Biochemist: The target is a putative Fis-like DNA-binding protein from Marinicella, possibly just one domain: MSANQPNQKAFTRDSVRRYLESLNGHKANQLYDLVIEETERGMILEVLKWCKGNRSNAADILGITRTTLRNKMNKLKIS

The starting binder is a nanobody, numbered sequentially along its chain: QVQLQESGGGLVQAGGSLRLTCALSERTSGLRPLGWFRQPPGKEREFVASLGVLFQTPHYTDSVKGRFTISRDNAENTLYLQMNSLKTEDTAVYYCAASKGPAIGRPEDWDYWGQGTQVTVSS

Predicted starting complex, target first:
């Protein structure tokens, strides 16, 4: 695929539907955290790569404080 | 409660390919990442690749990028590691792993482990 899909909403909905279908009737109770964690992990990892690991620059790009970035990285187990 | 079993290891010549398979138990609710680690002879277990269960975004250690591909078959509840262009330094016991929370490269963050499958790459 030369470009990413132009419709992030459709991709997210498809991903959530496939996940819910895979539960085979079992209860889903962590979906919100799952969506946010996977999204934030991807976003933070890519910005850190762009910044060559410089956390202050990454926080600036993300529009959050250095402390907020640190807390998210700790929760997501990003070193 | 989650059980993981690896298969597909063996002896292969450098430049060759292997595909590792990890069968997961039928219940995968509550799992976050799925992944592969390896333990080379005389070394500590090290991260190879991971895959998120929702968006299925892969992440690889640098030494395997472009050569290894992690993938998953939801219908068969199976995780794969396609290993191409194998090198002697890829020789290791390979482990399938899963976690109930966020986890990346630290083995201690992963909750469930398989028994391991030996991959030996000869020159």
């Amino acid at each position: 695929m030369s470009a990413n899909q132009p419709n992030q909403k459709a991709f997210t909905r498809d991903s959530v539907r496939r996940y819910l279908e895979s539960l085979n009737g079992h209860k889903a109770n962590q979906l919100y955290d799952l969506v946010i964690e996977e999204t934030e992990r991807g976003m933070i990892l890519e910005v850190l790569k762009w910044c060559k690991g410089n956390r202050s620059n990454a926080a600036d790009i993300l529009g959050i404080t250095r402390t907020t970035l640190r807390n998210k990285m700790n929760k997501l187990k990003i070193s | 409660q989650v059980q993981l079993q690896e298969s597909g290891g063996g002896l292969v010549q450098a430049g060759g390919s292997l595909r590792l398979t990890c069968a997961l138990s039928e219940r995968t609710s509550g799992l976050r990442p799925l992944g592969w680690f390896r333990q080379p002879p005389g070394k500590e277990r090290e991260f190879v690749a991971s895959l998120g269960v929702l968006f299925q975004t892969p992440h690889y250690t640098d030494s395997v990028k472009g050569r290894f591909t992690i993938s998953r078959d939801n219908a068969e509840n199976t995780l794969y590691l396609q290993m191409n262009s194998l090198k002697t330094e890829d020789t290791a016991v390979y482990y399938c792993a899963a976690s109930k929370g966020p986890a990346i490269g630290r083995p201690e963050d992963w909750d469930y482990w398989g028994q391991g499958t030996q991959v030996t790459v000869s020159s």

Where does it sit?

Structural biologist: On a mostly helical surface that includes hydrophobic target residues such as F11, L34 and V35 and charged ones such as E37, E38 and R41. Every structure here is predicted, and every verdict on binding is computed from those structures, not measured. Each round is compared with the reference, the best design so far.

Biochemist: Does P33Q compromise recognition of the target?

Structural biologist: Yes, predicted recognition suffers. P33 in CDR1 has no steady target contact, yet the variant cannot be placed reliably. Proline may be supporting the loop's shape.

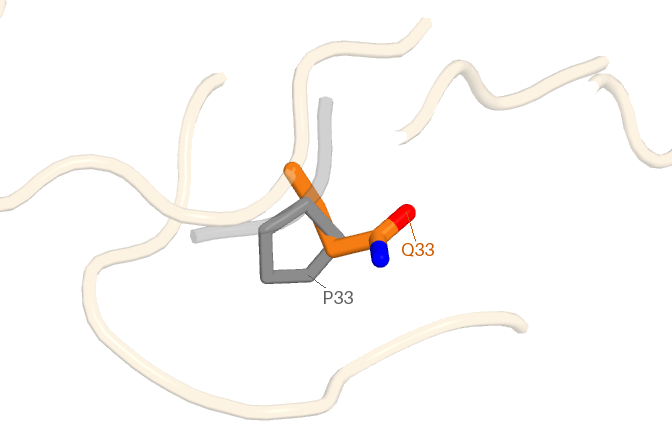
P33Q, with no target residue near enough to draw; close-ups show old side chains in gray, new ones in orange and target residues in blue. The close-ups each come from a single predicted structure, whose polar contacts are dashed; a bond that most other predictions lack is treated as absent in the text.

Biochemist: Can you tell me whether G105S damages the interface?

Structural biologist: No, predicted binding holds. Neither residue at this CDR3 position keeps contact with the target. Binder S29 gains a backbone hydrogen bond to target Y19, without evident benefit, so the reference stays.

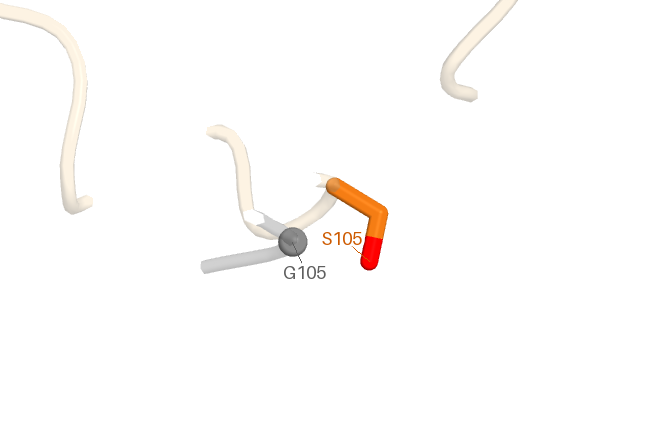
G105S, with no target residue close enough to show.

Biochemist: With R32Y and I104L introduced, what happens to binding?

Structural biologist: Predicted binding falls sharply, and no dependable pose emerges. R32 in CDR1 forms a salt bridge with target E37, which tyrosine cannot replace. I104 in CDR3 lies against target R41 and I78. Losing the charge is a plausible cause, but the mutations aren't separated.

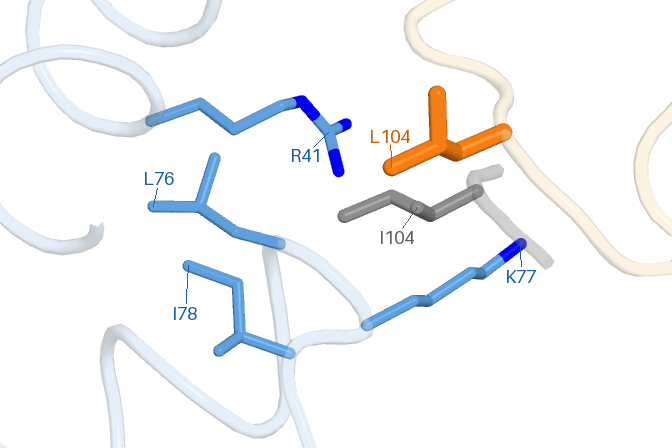
I104L beside target R41 and I78.

Biochemist: Do S29D and P102K give better affinity than the reference?

Structural biologist: No, predicted affinity is much poorer, with no settled pose. S29 in CDR1 only grazes target L23 and K27, while P102 in CDR3 rests on target E37, K75 and L76. Lysine would put a flexible, positive side chain near target lysines, though either mutation could be responsible.

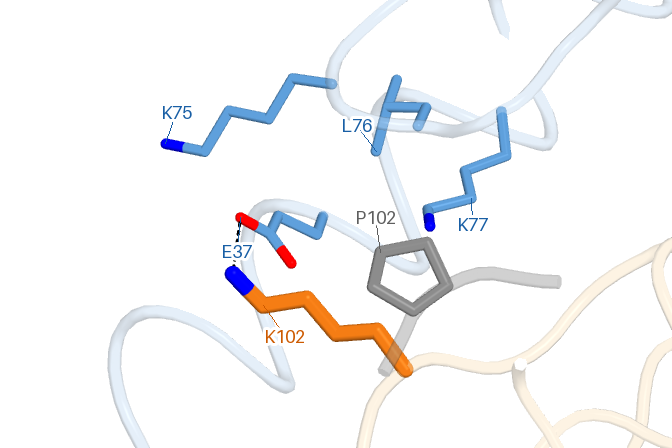
P102K among target E37, K75, L76 and K77.

Biochemist: Is the I104Y variant predicted to be the better binder?

Structural biologist: Yes, predicted better, and it becomes the reference. Tyrosine trades isoleucine's contacts with target R41 and I78 for packing on L45, while binder H59 in CDR2 gains R41 and L45. That extra packing seems to outweigh binder K65 approaching the like charge of target K49.

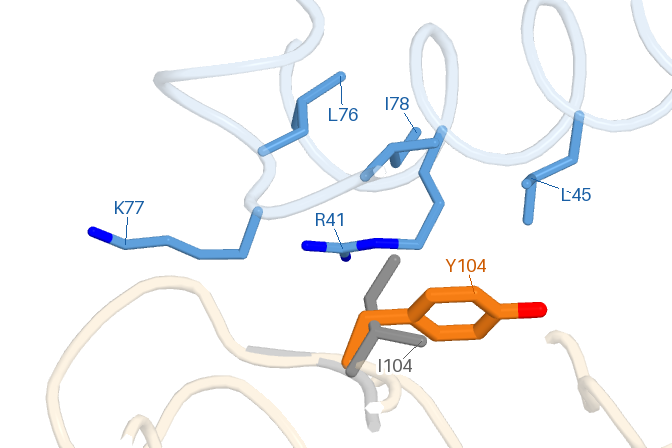
I104Y with target R41, L45 and I78.

Biochemist: Up, down or flat: how does S29Y affect binding?

Structural biologist: Far down in the prediction. Serine just brushes target L23, and the tyrosine variant has no trustworthy pose. The ring may be hard to accommodate in this version of CDR1, but the contacts don't settle that.

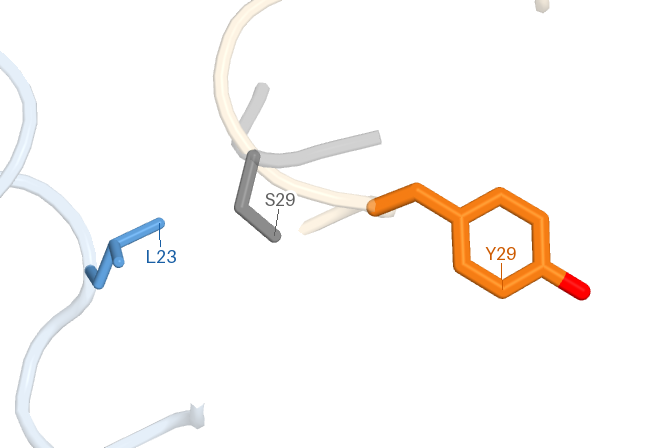
S29Y laid onto the earlier design's pose, near target L23.

Biochemist: Do S29Y and G30T together compromise recognition?

Structural biologist: Yes, severely, as modelled. G30 in CDR1 has only a glancing contact with target Q30. Replacing it with the less flexible threonine doesn't rescue Y29, and placement remains uncertain.

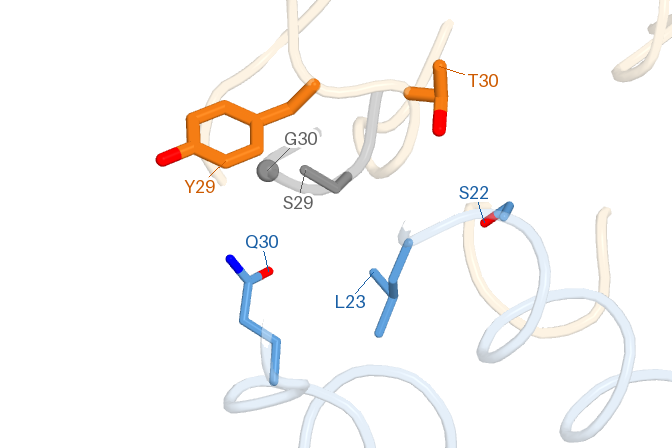
S29Y and G30T overlaid on the earlier pose, near target S22, L23 and Q30.

Biochemist: Would G30T with R32K damage the interface?

Structural biologist: Yes, predicted binding suffers badly, leaving no reliable pose. In this reference, R32 hydrogen-bonds to target Q30, lies against L34 and pairs with E37. Lysine keeps the charge with fewer hydrogen-bonding options, but I can't divide the blame between it and threonine.

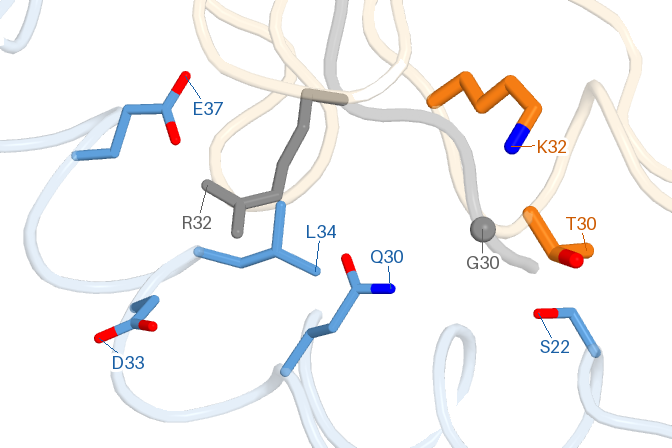
R32K and G30T overlaid on the earlier pose, near target Q30, L34 and E37.

Biochemist: What happens to binding with T28R and S29Y?

Structural biologist: Computed binding drops steeply, again without a convincing pose. T28 in CDR1 has no lasting target contact to lose. Since S29Y alone does similarly, this says little about arginine.

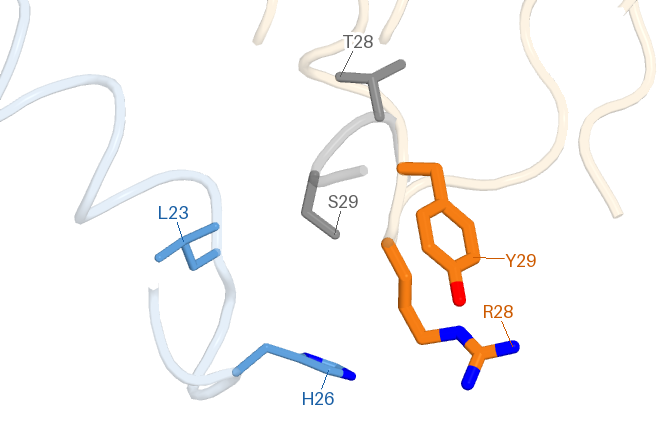
S29Y and T28R overlaid on the earlier pose, near target L23 and H26.

Biochemist: Do R27K, L54M and F55L improve on the reference's affinity?

Structural biologist: No, predicted affinity is poorer. In CDR1, position 27 loses a faint contact with target S22. In CDR2, methionine keeps L54's packing on target S15, Y19, L34 and V35 and adds L31. Leucine at 55 gives up phenylalanine's contacts with target F11, T12, S15 and V35, keeping only E38. Both positions retain their backbone hydrogen bonds to E38. The missing ring is my main suspect, though it isn't isolated.

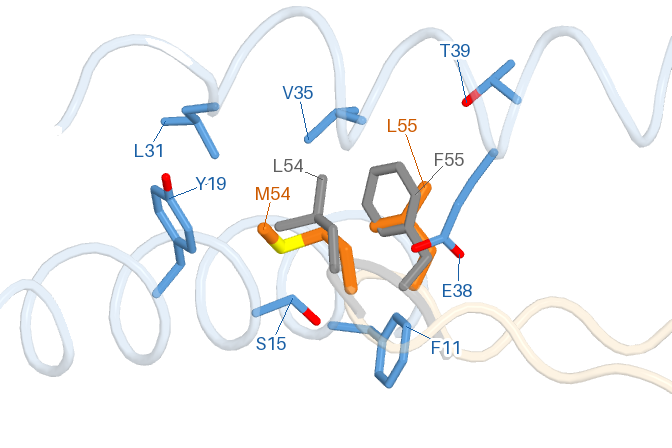
L54M and F55L among target F11, S15, Y19, L31, V35 and E38.

Biochemist: Is the variant with S29Y and R32K predicted to bind better?

Structural biologist: Yes, predicted better, and both are carried forward. Y29 now rests against target H26. K32 lacks arginine's hydrogen bond to target Q30 but keeps the L34 packing and E37 salt bridge, while binder P102 loses E37. Since S29Y alone fares so poorly on the same reference, tyrosine's effect depends on position 32. Perhaps lysine lets the loop settle differently.

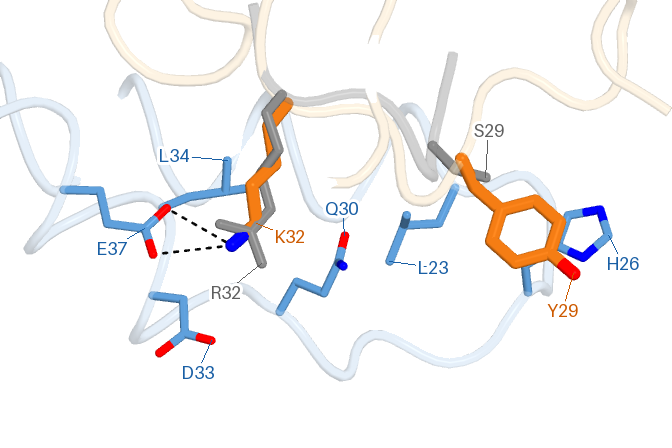
R32K and S29Y with target H26, Q30, L34 and E37.

Biochemist: Up, down or flat for K32A, L54K and P102E?

Structural biologist: Sharply down, with no credible predicted pose. Alanine removes the salt bridge to target E37, lysine puts a charge where L54 meets target V16, Y19, L34 and V35, and glutamate replaces the proline lying on target K75 and L76. Any of these could contribute.

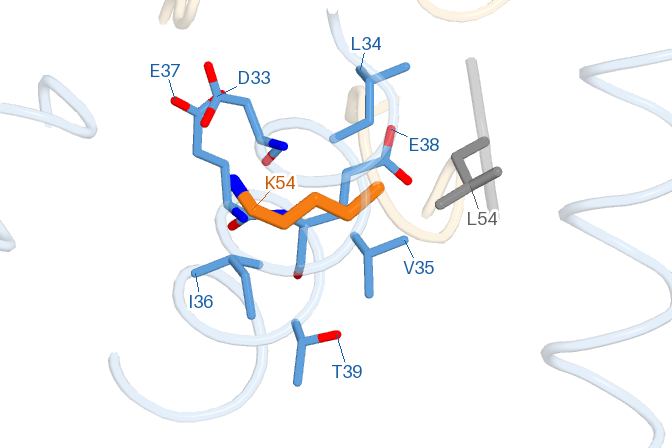
L54K laid onto the earlier pose, near target L34, V35 and E38.

Biochemist: Do H59T, Y104W and R106Y compromise recognition?

Structural biologist: Yes, predicted recognition is far weaker and the pose is unresolved. Binder H59 and Y104 both cover target L45, so shrinking one and enlarging the other may spoil the fit. Removing the like-charge pairing of CDR3's R106 with target K77 sounds helpful, but doesn't save the combination.

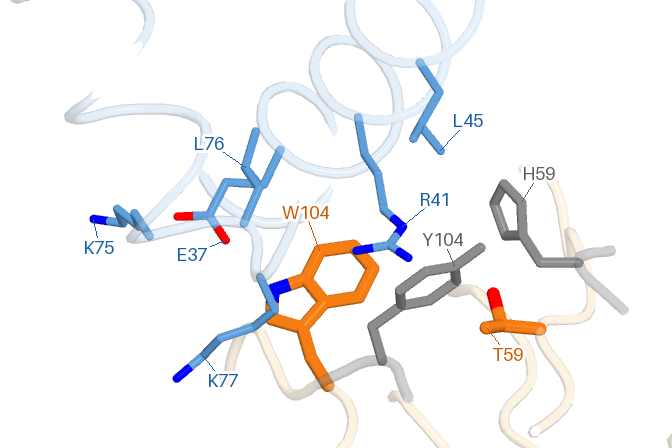
Y104W and H59T around target R41, L45 and K77.

Biochemist: Can you tell whether G30T, P33Q and G105S damage the interface?

Structural biologist: No, they are predicted to benefit binding, and all three enter the reference. T30 still only skims target Q30, Q33 lightly touches target E38 and R41, and S105 makes no steady contact. Elsewhere, binder K32 gains packing on target Q30, and L54 on target L31. The effect may be indirect, through loop shape, and no single mutation earns the credit. P33Q's earlier setback on its own suggests context matters.

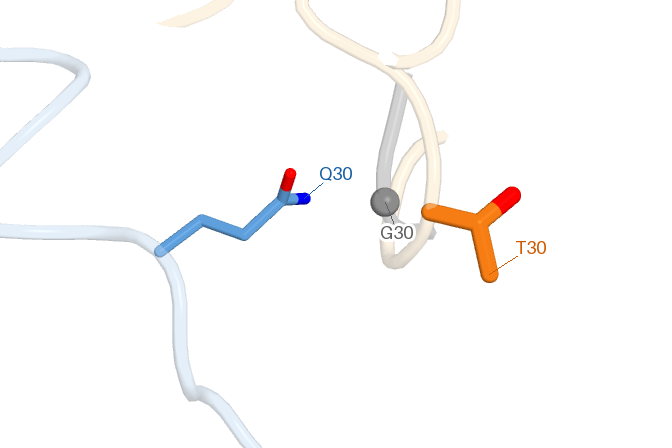
G30T beside target Q30.

Biochemist: With F55N introduced, what happens to binding?

Structural biologist: Predicted binding decreases greatly. Asparagine touches target F11 and hydrogen-bonds to S15, but loses phenylalanine's packing on T12, V35 and E38. The backbone hydrogen bonds from binder positions 53, 54 and 55 to target E38 all disappear, and a new salt bridge from binder D109 to target K77 doesn't compensate. A large nonpolar side chain seems to help seat CDR2.

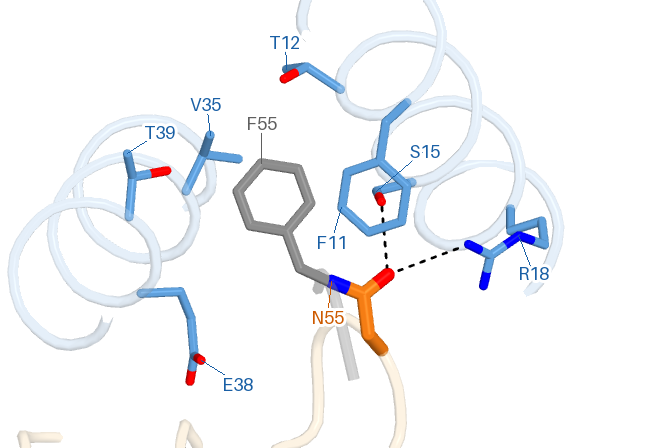
F55N among target F11, T12, S15, V35 and E38.

Biochemist: Do R27I and G52R give better affinity than the reference?

Structural biologist: No, expected affinity is much poorer, with no firm placement. R27 has no steady target contact here, while G52 in CDR2 just reaches target E38. Arginine might pair with that glutamate, but its bulk could crowd the neighbouring backbone hydrogen bonds. Neither mutation is tested alone.

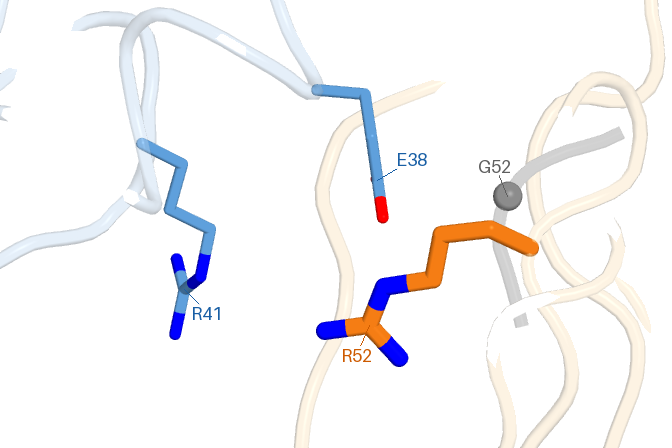
G52R near target E38 and R41.

Biochemist: Is L54V predicted to make the better binder?

Structural biologist: No, predicted far worse. Valine keeps target S15, Y19 and L34 but loses V16, L31 and V35. The backbone hydrogen bonds from CDR2 to target E38 vanish too, and new contacts from binder N74 and Y104 don't make up for them. Valine is hydrophobic, but probably too short.

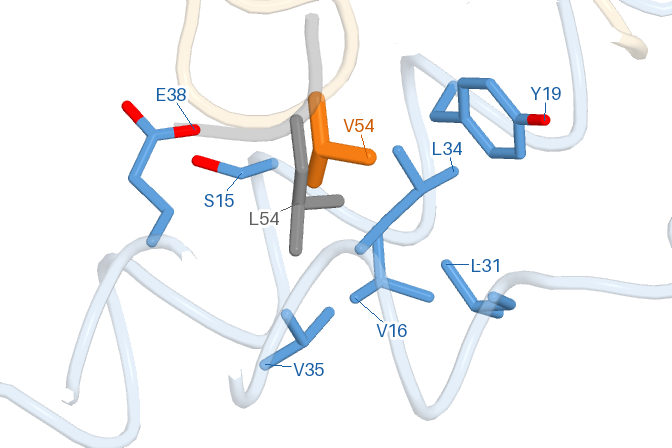
L54V among target V16, Y19, L31, L34, V35 and E38.

Biochemist: Which design comes out best overall?

Structural biologist: The one carrying S29Y, G30T, R32K, P33Q, I104Y and G105S, with a confidently modelled interface and far better predicted binding than the start: QVQLQESGGGLVQAGGSLRLTCALSERTYTLKQLGWFRQPPGKEREFVASLGVLFQTPHYTDSVKGRFTISRDNAENTLYLQMNSLKTEDTAVYYCAASKGPAYSRPEDWDYWGQGTQVTVSS

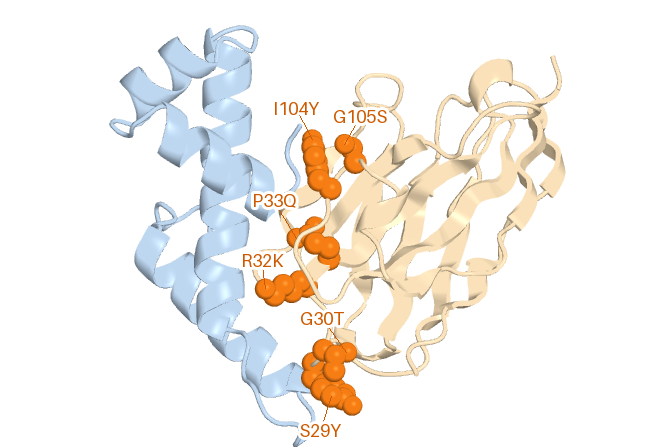
The final complex, with the target pale blue, the binder pale orange and side chains that differ from the start as orange spheres.

Biochemist: So what does this target want from a binder?

Structural biologist: The predictions favor a hydrophobic CDR2 anchor: leucine at 54 reaching target V16, Y19, L31, L34 and V35, phenylalanine at 55 covering target F11, and the backbone of 53 to 55 hydrogen-bonding to target E38. Around it, they favor a positive residue at 32 facing target E37, Y29 on target H26 when paired with K32, H59 and Y104 over target L45, and P102 against target K75 and L76.

They disfavor shortening position 54 or putting a small polar residue at 55. Added charges at 52, 54 or 102 also look risky, though those appear only alongside other mutations. CDR1 changes are best judged in combination, because a mutation that lowers predicted binding alone can belong to a better design once its neighbours change.